The target is a DUF600 family protein from Myxococcota.

Target sequence: MADTNELIHKIGGILLRNAEAEPQPWDYVGWVFALEDGVNYADLRYKFLGKLQKGFEFAIDKDEAVAAMMELRDLSKGDDGVPWLEAMIAIRNSDNALRILFEFEDPERWSIGPGMLSRRFEILVGEAFPEALDESGAQAATRTRAK

Starting minibinder sequence: MSIPEKARDLLDSELREWARGIREDPDPEFVLFLLYNRMRRLGLDPDDVAEVLERYDDIDDEVKDAIRDYVRRRSR

In silico complex, binder last:
């Protein structure tokens, strides 16, 4: 059985390979995963490059990524034994920094409704990488990594 | 009723705001992607979305077409 760190690395590796398989350059890639009941889940996969934003599907190892996320959930319970509702994993292209966040209480934390469109970068990138909110990091990271 | 009917009612309550976002946002393709993911989280299929869209004659036909075409493409 893999430990938490091994699972996060596995998931991050699959996410990174899928981000690199897409031809569009990116500064940040992310995956929000929400388990609704025992077998059903919802998710959001996205890339950001300044004004260029794109969703994508996993082309590589989708079932393995989902299985690893489910196993991670089993191992990431809070002190009360209750597992998280949603997880966000994100990678910064410039240095391959990987961040993961767990949400235990608010099933809408990373749900982008129409009233939240102007805040999509803040929510989908800035919560994992707060420093991105202080600058035009997307442009700088693009020059450093995407080429 | 089932989860899909409640989900349909929620999308209905948001639909004009989604349409405004698609019309006004500088990146309407990403707004469509977010709507598609909202549809998926709500357990709705493209026919459900098309049915809800038909209730509104004040949403531009171009926007309705964009939504219907996008969700059908992504659901393939």
């Amino acid at each position: 059985m893999a430990d938490t760190n091994e699972l996060i690395h596995k998931i991050g590796g699959i996410l990174l390979r899928n981000a690199e398989a897409e031809p569009q350059p990116w500064d940040y890639v992310g995956w929000v995963f929400a388990l609704e009941d025992g077998v059903n889940y919802a998710d959001l996969r996205y890339k950001f490059l300044g004004k260029l934003q794109k969703g994508f599907e996993f082309a590589i190892d989708k079932d393995e990524a989902v299985a690893a996320m489910m196993e991670l959930r089993d191992l990431s319970k809070g002190d009360d034994g209750v597992p998280w509702l949603e997880a966000m994993i994100a990678i910064r292209n410039s240095d391959n920094a990987l961040r993961i966040l767990f949400e235990f209480e608010d099933p809408e934390r990373w749900s982008i409704g129409p009233g939240m469109l102007s805040r999509r970068f803040e929510i989908l990138v800035g919560e994992a990488f707060p420093e991105a909110l202080d600058e035009s990091g997307a442009q700088a990271a693009t020059r450093t990594r995407a080429k | 009723m089932s989860i899909p009917e409640k989900a349909r009612d929620l999308l209905d309550s948001e639909l004009r705001e989604w349409a405004r976002g698609i019309r006004e946002d500088p990146d309407p393709e990403f707004v469509l992607f977010l709507l598609y993911n909202r549809m998926r989280r709500l357990g709705l299929d493209p026919d459900d979305v098309a049915e809800v869209l038909e209730r509104y004659d004040d949403i531009d036909d171009e926007v309705k077409d964009a939504i219907r075409d996008y969700v059908r493409r992504r659901s393939r």

Every structure and every verdict on binding here comes from computation, not from experiment.

## Variant 1

The binder's second helix takes two changes: leucine 34 to lysine and arginine 41 to tryptophan. Leu34 rests against target Leu44 and Ile112. Arg41 touches target Ala42, forms a salt bridge with Glu86 and hydrogen-bonds to the Pro107 backbone.

The modelled interface deteriorates, and the starting design remains the current lead. No reliable pose emerges. Putting charge on a hydrophobic patch and removing a salt bridge could each be responsible.

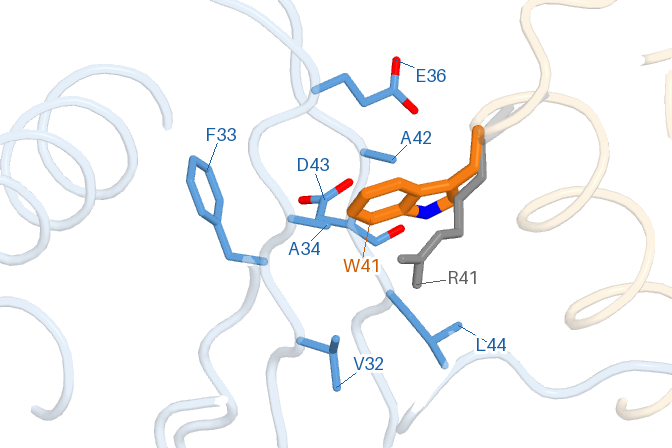
Arginine 41 to tryptophan, overlaid on the earlier pose near target Glu36, Ala42 and Asp43, with the old side chain gray, the new one orange and target residues blue. Each close-up shows one of several predicted models, with close polar atoms joined by dashes; a bond that most other predictions lack is treated as absent in the text.

## Variant 2

This variant changes lysine 6 to arginine and aspartate 27 to asparagine. Lys6, in the first helix, has no stable target contact, while Asp27, in the following loop, only grazes target Gln53 and Arg120.

The modelled interface improves greatly, and both changes enter the current lead. Asn27 hydrogen-bonds to the backbone of target Lys51 and Gln53, and binder Asn37 gains a bond to the target's Asp43 backbone. Unlike aspartate, asparagine can donate hydrogen bonds. With Arg6 making no steady contact, Asn27 is the likelier cause, though it is not tested alone.

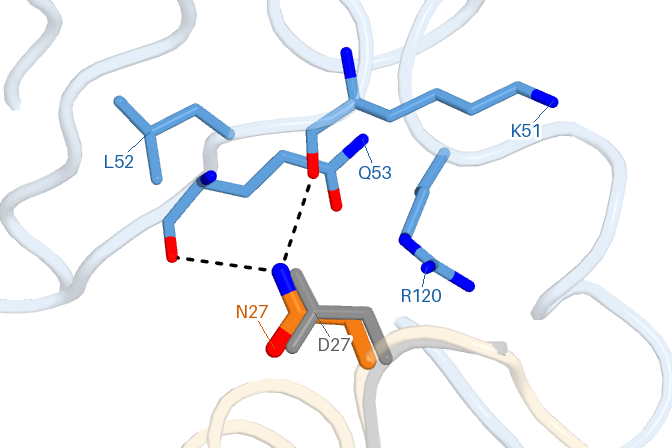
Aspartate 27 to asparagine, with target Lys51, Leu52, Gln53 and Arg120.

## Variant 3

Next come phenylalanine 33 to tyrosine and arginine 74 to glutamate. Phe33, in the second helix, lies against target Leu44 and Gly55; Arg74, in the fourth, pairs with target Glu57.

The modelled interface holds about level, so neither change is kept. Tyr33 retains its neighbours, adds target Arg45 and hydrogen-bonds to that residue's backbone. Glu74 puts like charges together at Glu57. A gain may offset a loss, or both effects may be small.

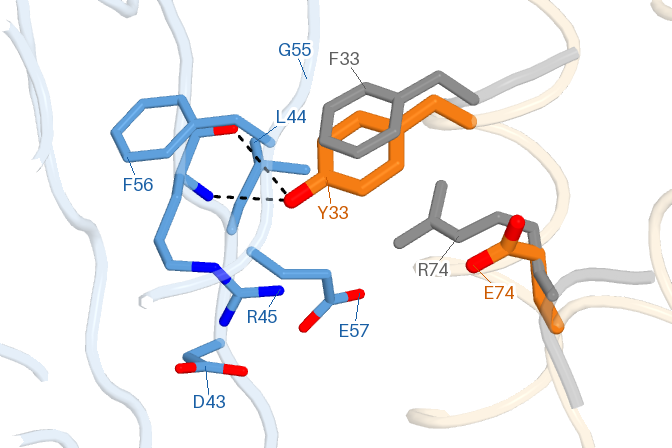
Phenylalanine 33 to tyrosine and arginine 74 to glutamate, with target Leu44, Arg45, Gly55 and Glu57.

## Variant 4

Two aromatic residues change: tryptophan 18 to phenylalanine and phenylalanine 30 to tyrosine. Trp18, in the first helix, covers target Gly113, Pro114 and Leu117. Phe30, in the second, nestles among target Tyr46, Phe48, Gln53, Lys54 and Arg120.

The modelled interface deteriorates sharply, leaving no dependable pose, and the current lead stands. The smaller ring at 18 may cover too little of the target's loop, and the hydroxyl at 30 may not suit its surroundings.

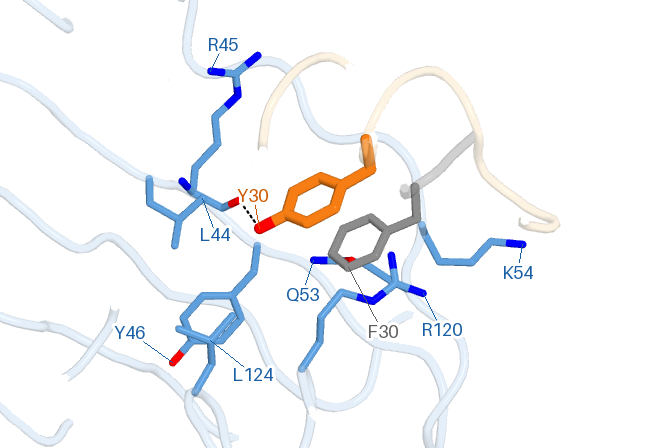
Phenylalanine 30 to tyrosine, with target Tyr46, Gln53, Lys54 and Arg120.

## Variant 5

The changes are glutamate 14 to methionine and aspartate 25 to glutamate. Glu14, in the first helix, touches target Pro114, and the loop residue Asp25 forms a salt bridge with target Arg120.

Both are dropped, as the modelled interface deteriorates badly. Glu25 keeps the bridge, and Met14 reaches both Gly113 and Pro114. However, binder Trp18 loses those two residues, and binder Glu17 trades Pro114 for backbone bonds to target Gly115 and Leu117. The new contacts apparently do not repay the loss of the tryptophan's packing.

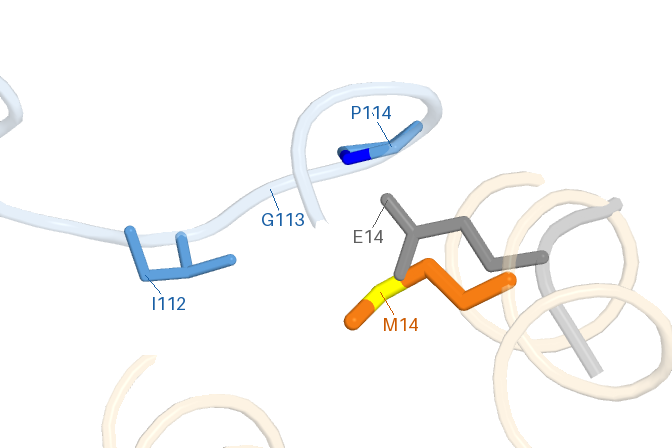
Glutamate 14 to methionine, with the old binder overlaid on the new pose beside target Ile112, Gly113 and Pro114.

## Variant 6

This variant combines glutamate 17 to isoleucine, phenylalanine 33 to tryptophan and leucine 34 to lysine. On the target, Glu17 of the first helix meets Pro114, Phe33 meets Leu44 and Gly55, and Leu34 meets Leu44 and Ile112.

The modelled interface deteriorates severely, and all three are discarded. As in variant 1, a design carrying Lys34 has no credible pose. Burying its charge is a plausible cause, though the other changes may contribute.

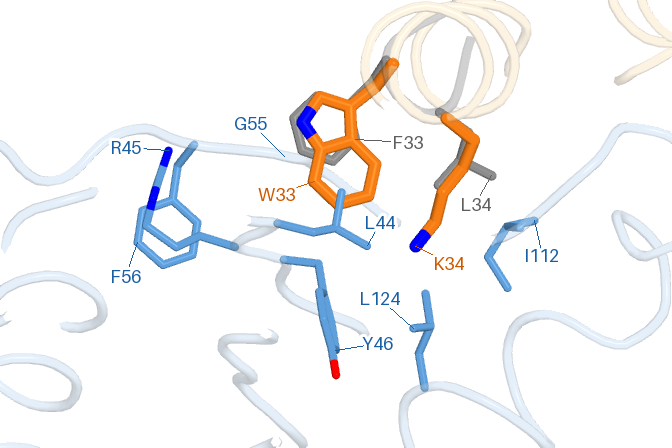
Phenylalanine 33 to tryptophan and leucine 34 to lysine, overlaid on the earlier pose near target Leu44, Gly55 and Ile112.

## Variant 7

Here the changes are asparagine 27 to serine and asparagine 37 to arginine. Asn27 bonds to the backbone of target Lys51 and Gln53. Asn37, in the second helix, bonds to the target's Asp43 backbone and touches Leu44.

The current lead stays, because the modelled interface deteriorates steeply. Ser27 only brushes the target, and Arg37 exchanges its backbone bond for a salt bridge with target Glu86. The pose shifts, and binder Phe30 leaves target Tyr46 and Phe48 for Leu44. One salt bridge seems poor compensation for these losses.

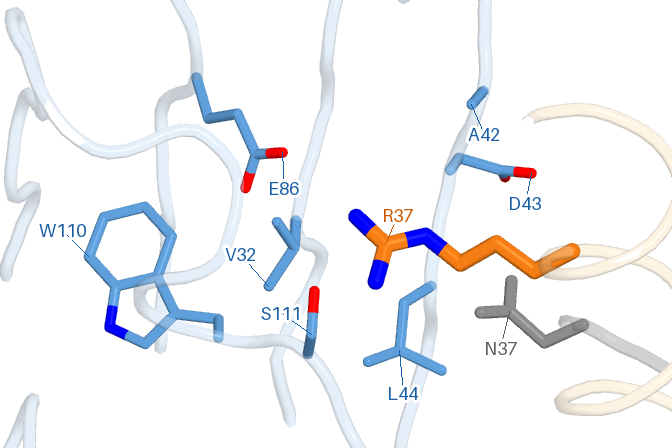
Asparagine 37 to arginine, with target Asp43, Leu44 and Glu86.

## Variant 8

Three residues change: glutamate 14 to lysine, phenylalanine 33 to leucine and leucine 34 to valine. Glu14 contacts target Pro114, while Phe33 and Leu34 share target Leu44 and reach Gly55 and Ile112, respectively.

The modelled interface deteriorates markedly, and none is retained. Lys14 and Val34 hardly reach the target, and Leu33 swaps Gly55 for Arg45. Binder Phe30 again loses target Tyr46 and Phe48. The smaller side chains at 33 and 34 probably leave the interface underfilled.

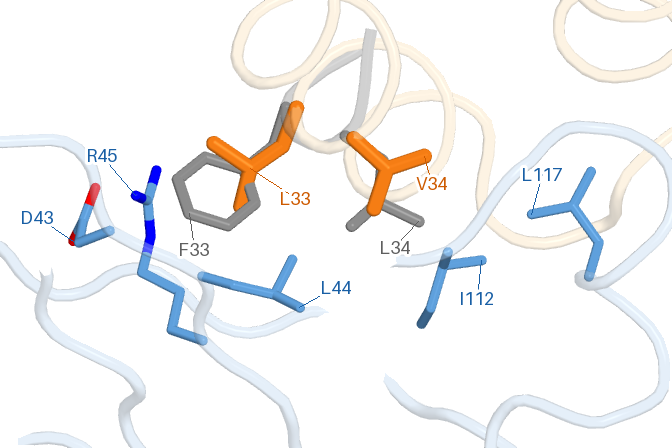
Phenylalanine 33 to leucine and leucine 34 to valine, with the old binder overlaid on the new pose near target Leu44, Arg45 and Ile112.

## Variant 9

This variant pairs glutamate 17 to isoleucine with leucine 34 to phenylalanine. Glu17 lies against target Pro114, and Leu34 against target Leu44 and Ile112.

Again the modelled interface deteriorates heavily, with no trustworthy pose, so the current lead is unchanged. A ring may be too bulky at 34, but the beta-branched Ile17, shared with variant 6, is also a suspect.

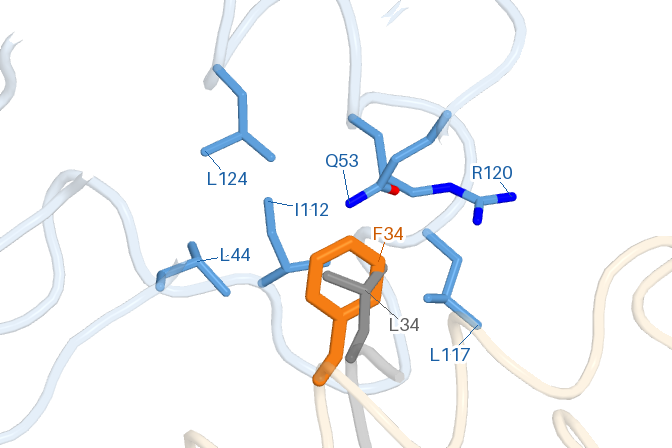
Leucine 34 to phenylalanine, with target Leu44, Ile112 and Leu117.

## Variant 10

Now the changes are glutamate 14 to alanine and arginine 41 to leucine. Glu14 touches target Pro114. Arg41 contacts target Ala42 and Ser111, besides bonding to Glu86 and the Pro107 backbone.

The modelled interface deteriorates, and the pair is set aside. Ala14 only skims Pro114, Leu41 only skims target Glu36, and binder Asn37 loses its backbone bond. Leucine cannot replace arginine's polar interactions, which likely accounts for part of the decline.

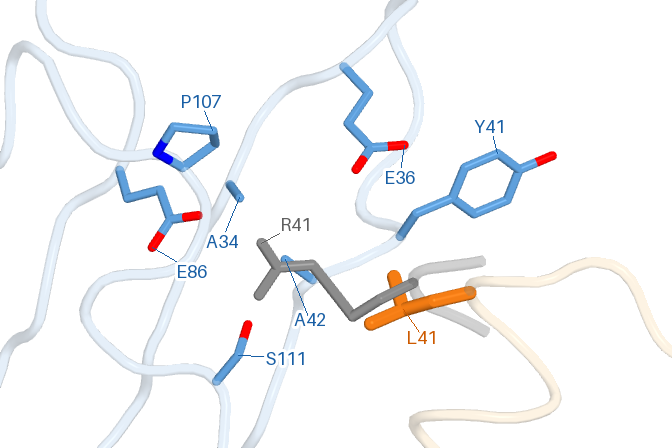
Arginine 41 to leucine, with target Glu36, Ala42, Glu86, Pro107 and Ser111.

## Variant 11

The second helix takes valine 31 to methionine, leucine 34 to glutamate and arginine 40 to leucine. Val31 contacts target Leu117, Leu34 contacts target Leu44 and Ile112, and Arg40 has only a glancing contact with target Asp43.

The modelled interface deteriorates drastically, and nothing carries forward. There is no convincing pose to inspect, but a carboxylate against hydrophobic side chains is a likely liability.

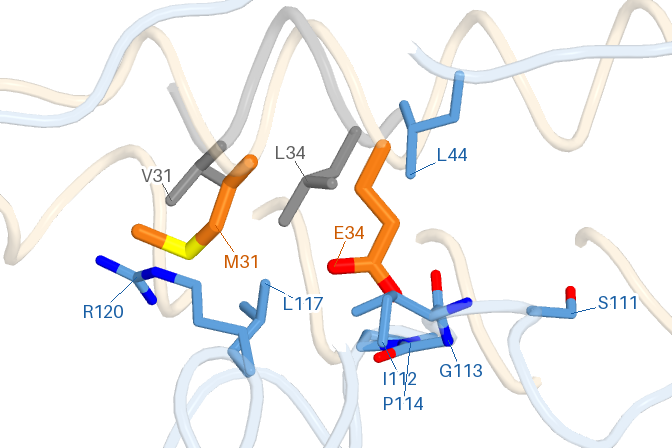
Leucine 34 to glutamate and valine 31 to methionine, overlaid on the earlier pose near target Leu44, Ile112 and Leu117.

## Variant 12

This variant makes the changes phenylalanine 30 to leucine and arginine 38 to histidine. Phe30 sits in the site containing target Tyr46 and Phe48. Arg38, two turns along the helix, forms a salt bridge with target Glu108 and a hydrogen bond with Ser111.

Neither is kept: the modelled interface deteriorates strongly and the pose becomes uncertain. Leucine lacks the ring's broad surface, and histidine is shorter than arginine and mostly neutral, so either could matter.

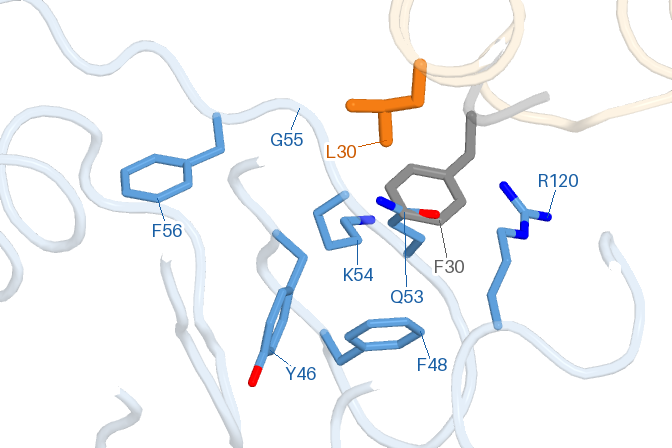
Phenylalanine 30 to leucine, with target Tyr46, Phe48, Gln53, Lys54 and Arg120.

## Variant 13

Phenylalanine 30 to tyrosine comes with arginine 74 to leucine. Phe30 contacts target Tyr46, Phe48, Gln53, Lys54 and Arg120, and Arg74 pairs with target Glu57.

The modelled interface deteriorates by a wide margin, and the current lead holds. Tyr30 hydrogen-bonds to target Gln53 and the Arg45 backbone but loses Tyr46, Phe48 and Lys54. Leu74 has no lasting contact. Since variant 3 gives up the same salt bridge with little net effect, and variant 4 also carries Tyr30, the hydroxyl is the likelier problem.

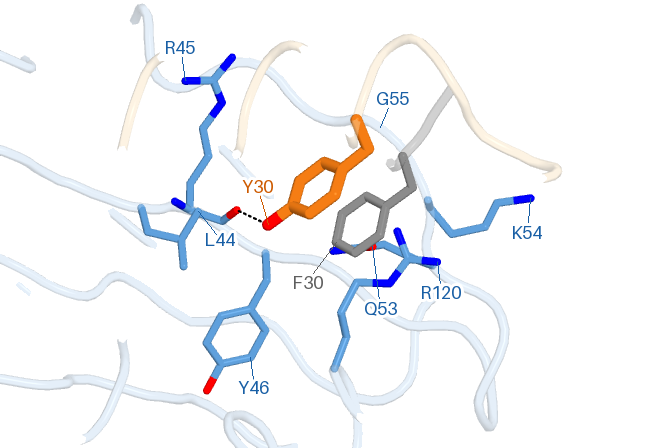
Phenylalanine 30 to tyrosine, with target Arg45, Tyr46, Gln53 and Arg120.

## Variant 14

The changes are asparagine 37 to arginine and glutamate 54 to serine. Asn37 engages target Leu44 and the Asp43 backbone; Glu54, in the binder's third helix, has no steady partner on the target.

The modelled interface deteriorates, and both are dropped. Ser54 likewise finds no partner. As in variant 7, Arg37 pairs with target Glu86, the pose shifts and binder Phe30 loses target Tyr46 and Phe48. The repetition suggests that the long arginine moves the binder out of position.

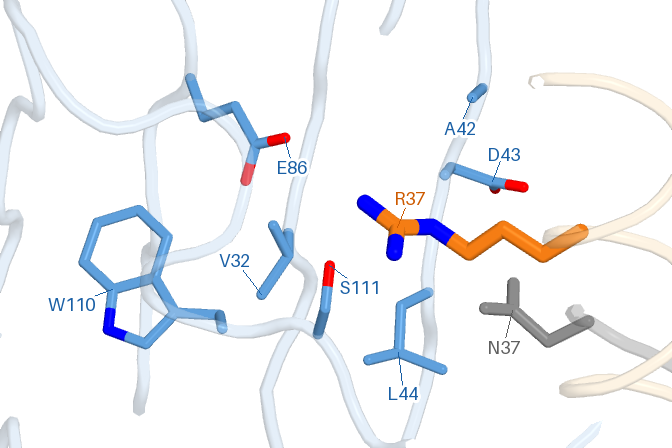
Asparagine 37 to arginine, with target Ala42, Asp43, Leu44 and Glu86.

## Variant 15

This variant brings isoleucine 22 to valine, arginine 40 to glutamine and tyrosine 70 to phenylalanine. Ile22 and Tyr70, in the first and fourth helices, make no stable target contact, and Arg40 just grazes target Asp43.

The modelled interface improves, and all three join the current lead. Gln40 lies against target Ala42 and hydrogen-bonds to the Asp43 backbone, while binder Phe33 trades target Leu44 for Phe56. An amide meeting backbone again offers a plausible explanation, although Val22 and Phe70, still without contacts, could act through the binder's fold.

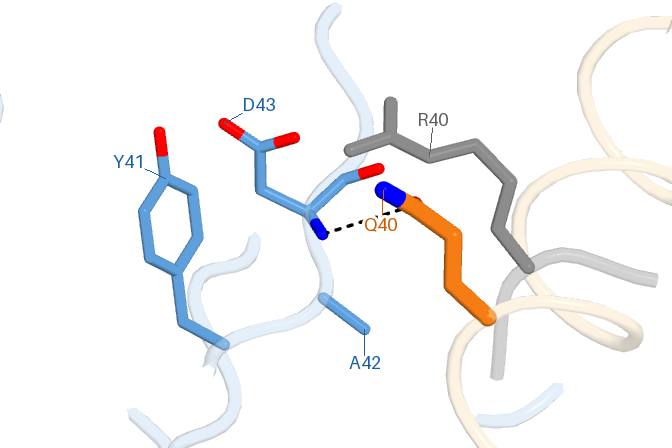
Arginine 40 to glutamine, with target Tyr41, Ala42 and Asp43.

## Variant 16

The changes are glutamate 14 to leucine and arginine 41 to glutamate. Glu14 touches target Pro114, and Arg41 engages target Glu86, Ser111 and the Pro107 backbone.

The modelled interface deteriorates sharply, no pose is well supported, and the current lead stands. Glu41 would face an acidic partner and could not donate the backbone hydrogen bond. Leu14 may add to the loss.

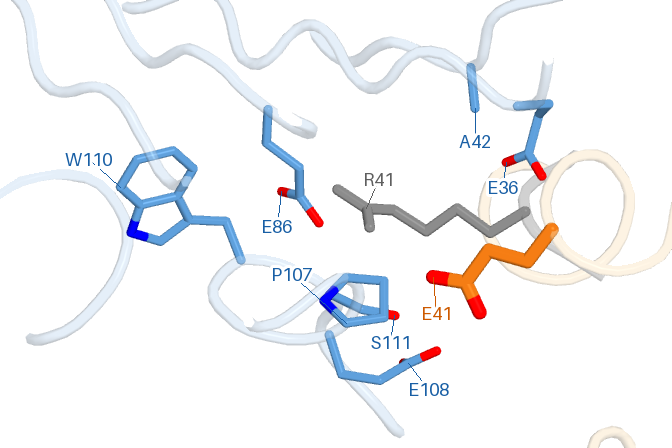
Arginine 41 to glutamate, overlaid on the earlier pose near target Glu86, Pro107, Glu108 and Ser111.

## Variant 17

The first helix takes proline 4 to lysine and glutamate 17 to leucine. Pro4 has no stable target contact, and Glu17 rests against target Pro114.

The modelled interface improves, and this variant becomes the current lead. Leu17 keeps the Pro114 contact, and Lys4 makes no steady one, so the contacts alone do not explain the gain. Leucine may suit proline's nonpolar ring better than glutamate does.

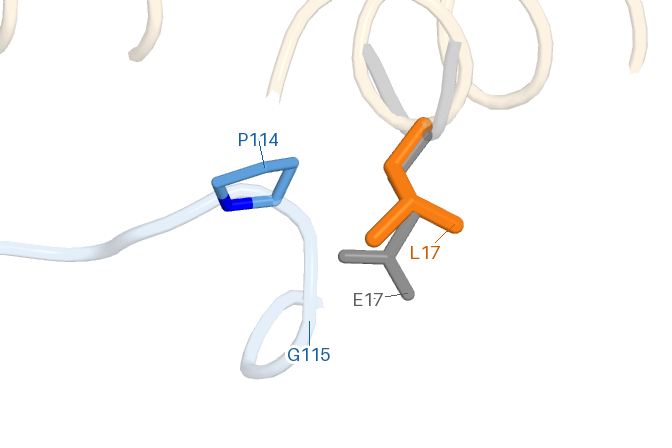
Glutamate 17 to leucine, with target Pro114 and Gly115.

## What the predictions favor

Variant 17 is the best design overall, with a confidently predicted interface that greatly improves on the start. It carries Lys4, Arg6, Leu17, Val22, Asn27, Gln40 and Phe70.

Final sequence: MSIKERARDLLDSELRLWARGVREDPNPEFVLFLLYNRMQRLGLDPDDVAEVLERYDDIDDEVKDAIRDFVRRRSR

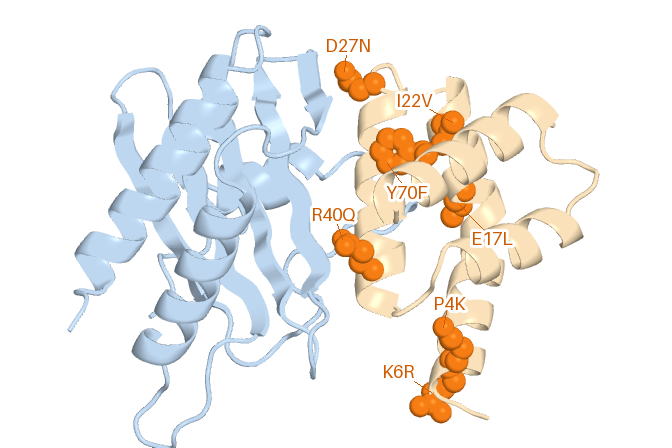
The final complex, with the target pale blue, the binder pale orange and side chains that differ from the start as orange spheres.

The predictions favor a closely fitted hydrophobic centre on the binder's second helix: Phe30 against target Tyr46 and Phe48, Val31 against Leu117, an aromatic residue at 33 over Gly55, and Leu34 against Leu44 and Ile112. From the first helix, Glu14, Leu17 and Trp18 cover target Pro114.

Around that centre, they favor neutral amides at binder positions 27, 37 and 40, bonding to the target backbone at Lys51, Gln53 and Asp43. Binder Arg38 and Arg41 match target Glu108 and Glu86, and binder Asp25 matches target Arg120. The bridge from binder Arg74 to target Glu57 appears less important.

Changes always come in groups, so each preference is an inference. The predictions argue against charge or a different size at binder position 34, tyrosine or leucine at 30, arginine at 37, and replacing Glu14 or Arg41. Above all, they disfavor new contacts won at the cost of displacing Phe30 or Trp18.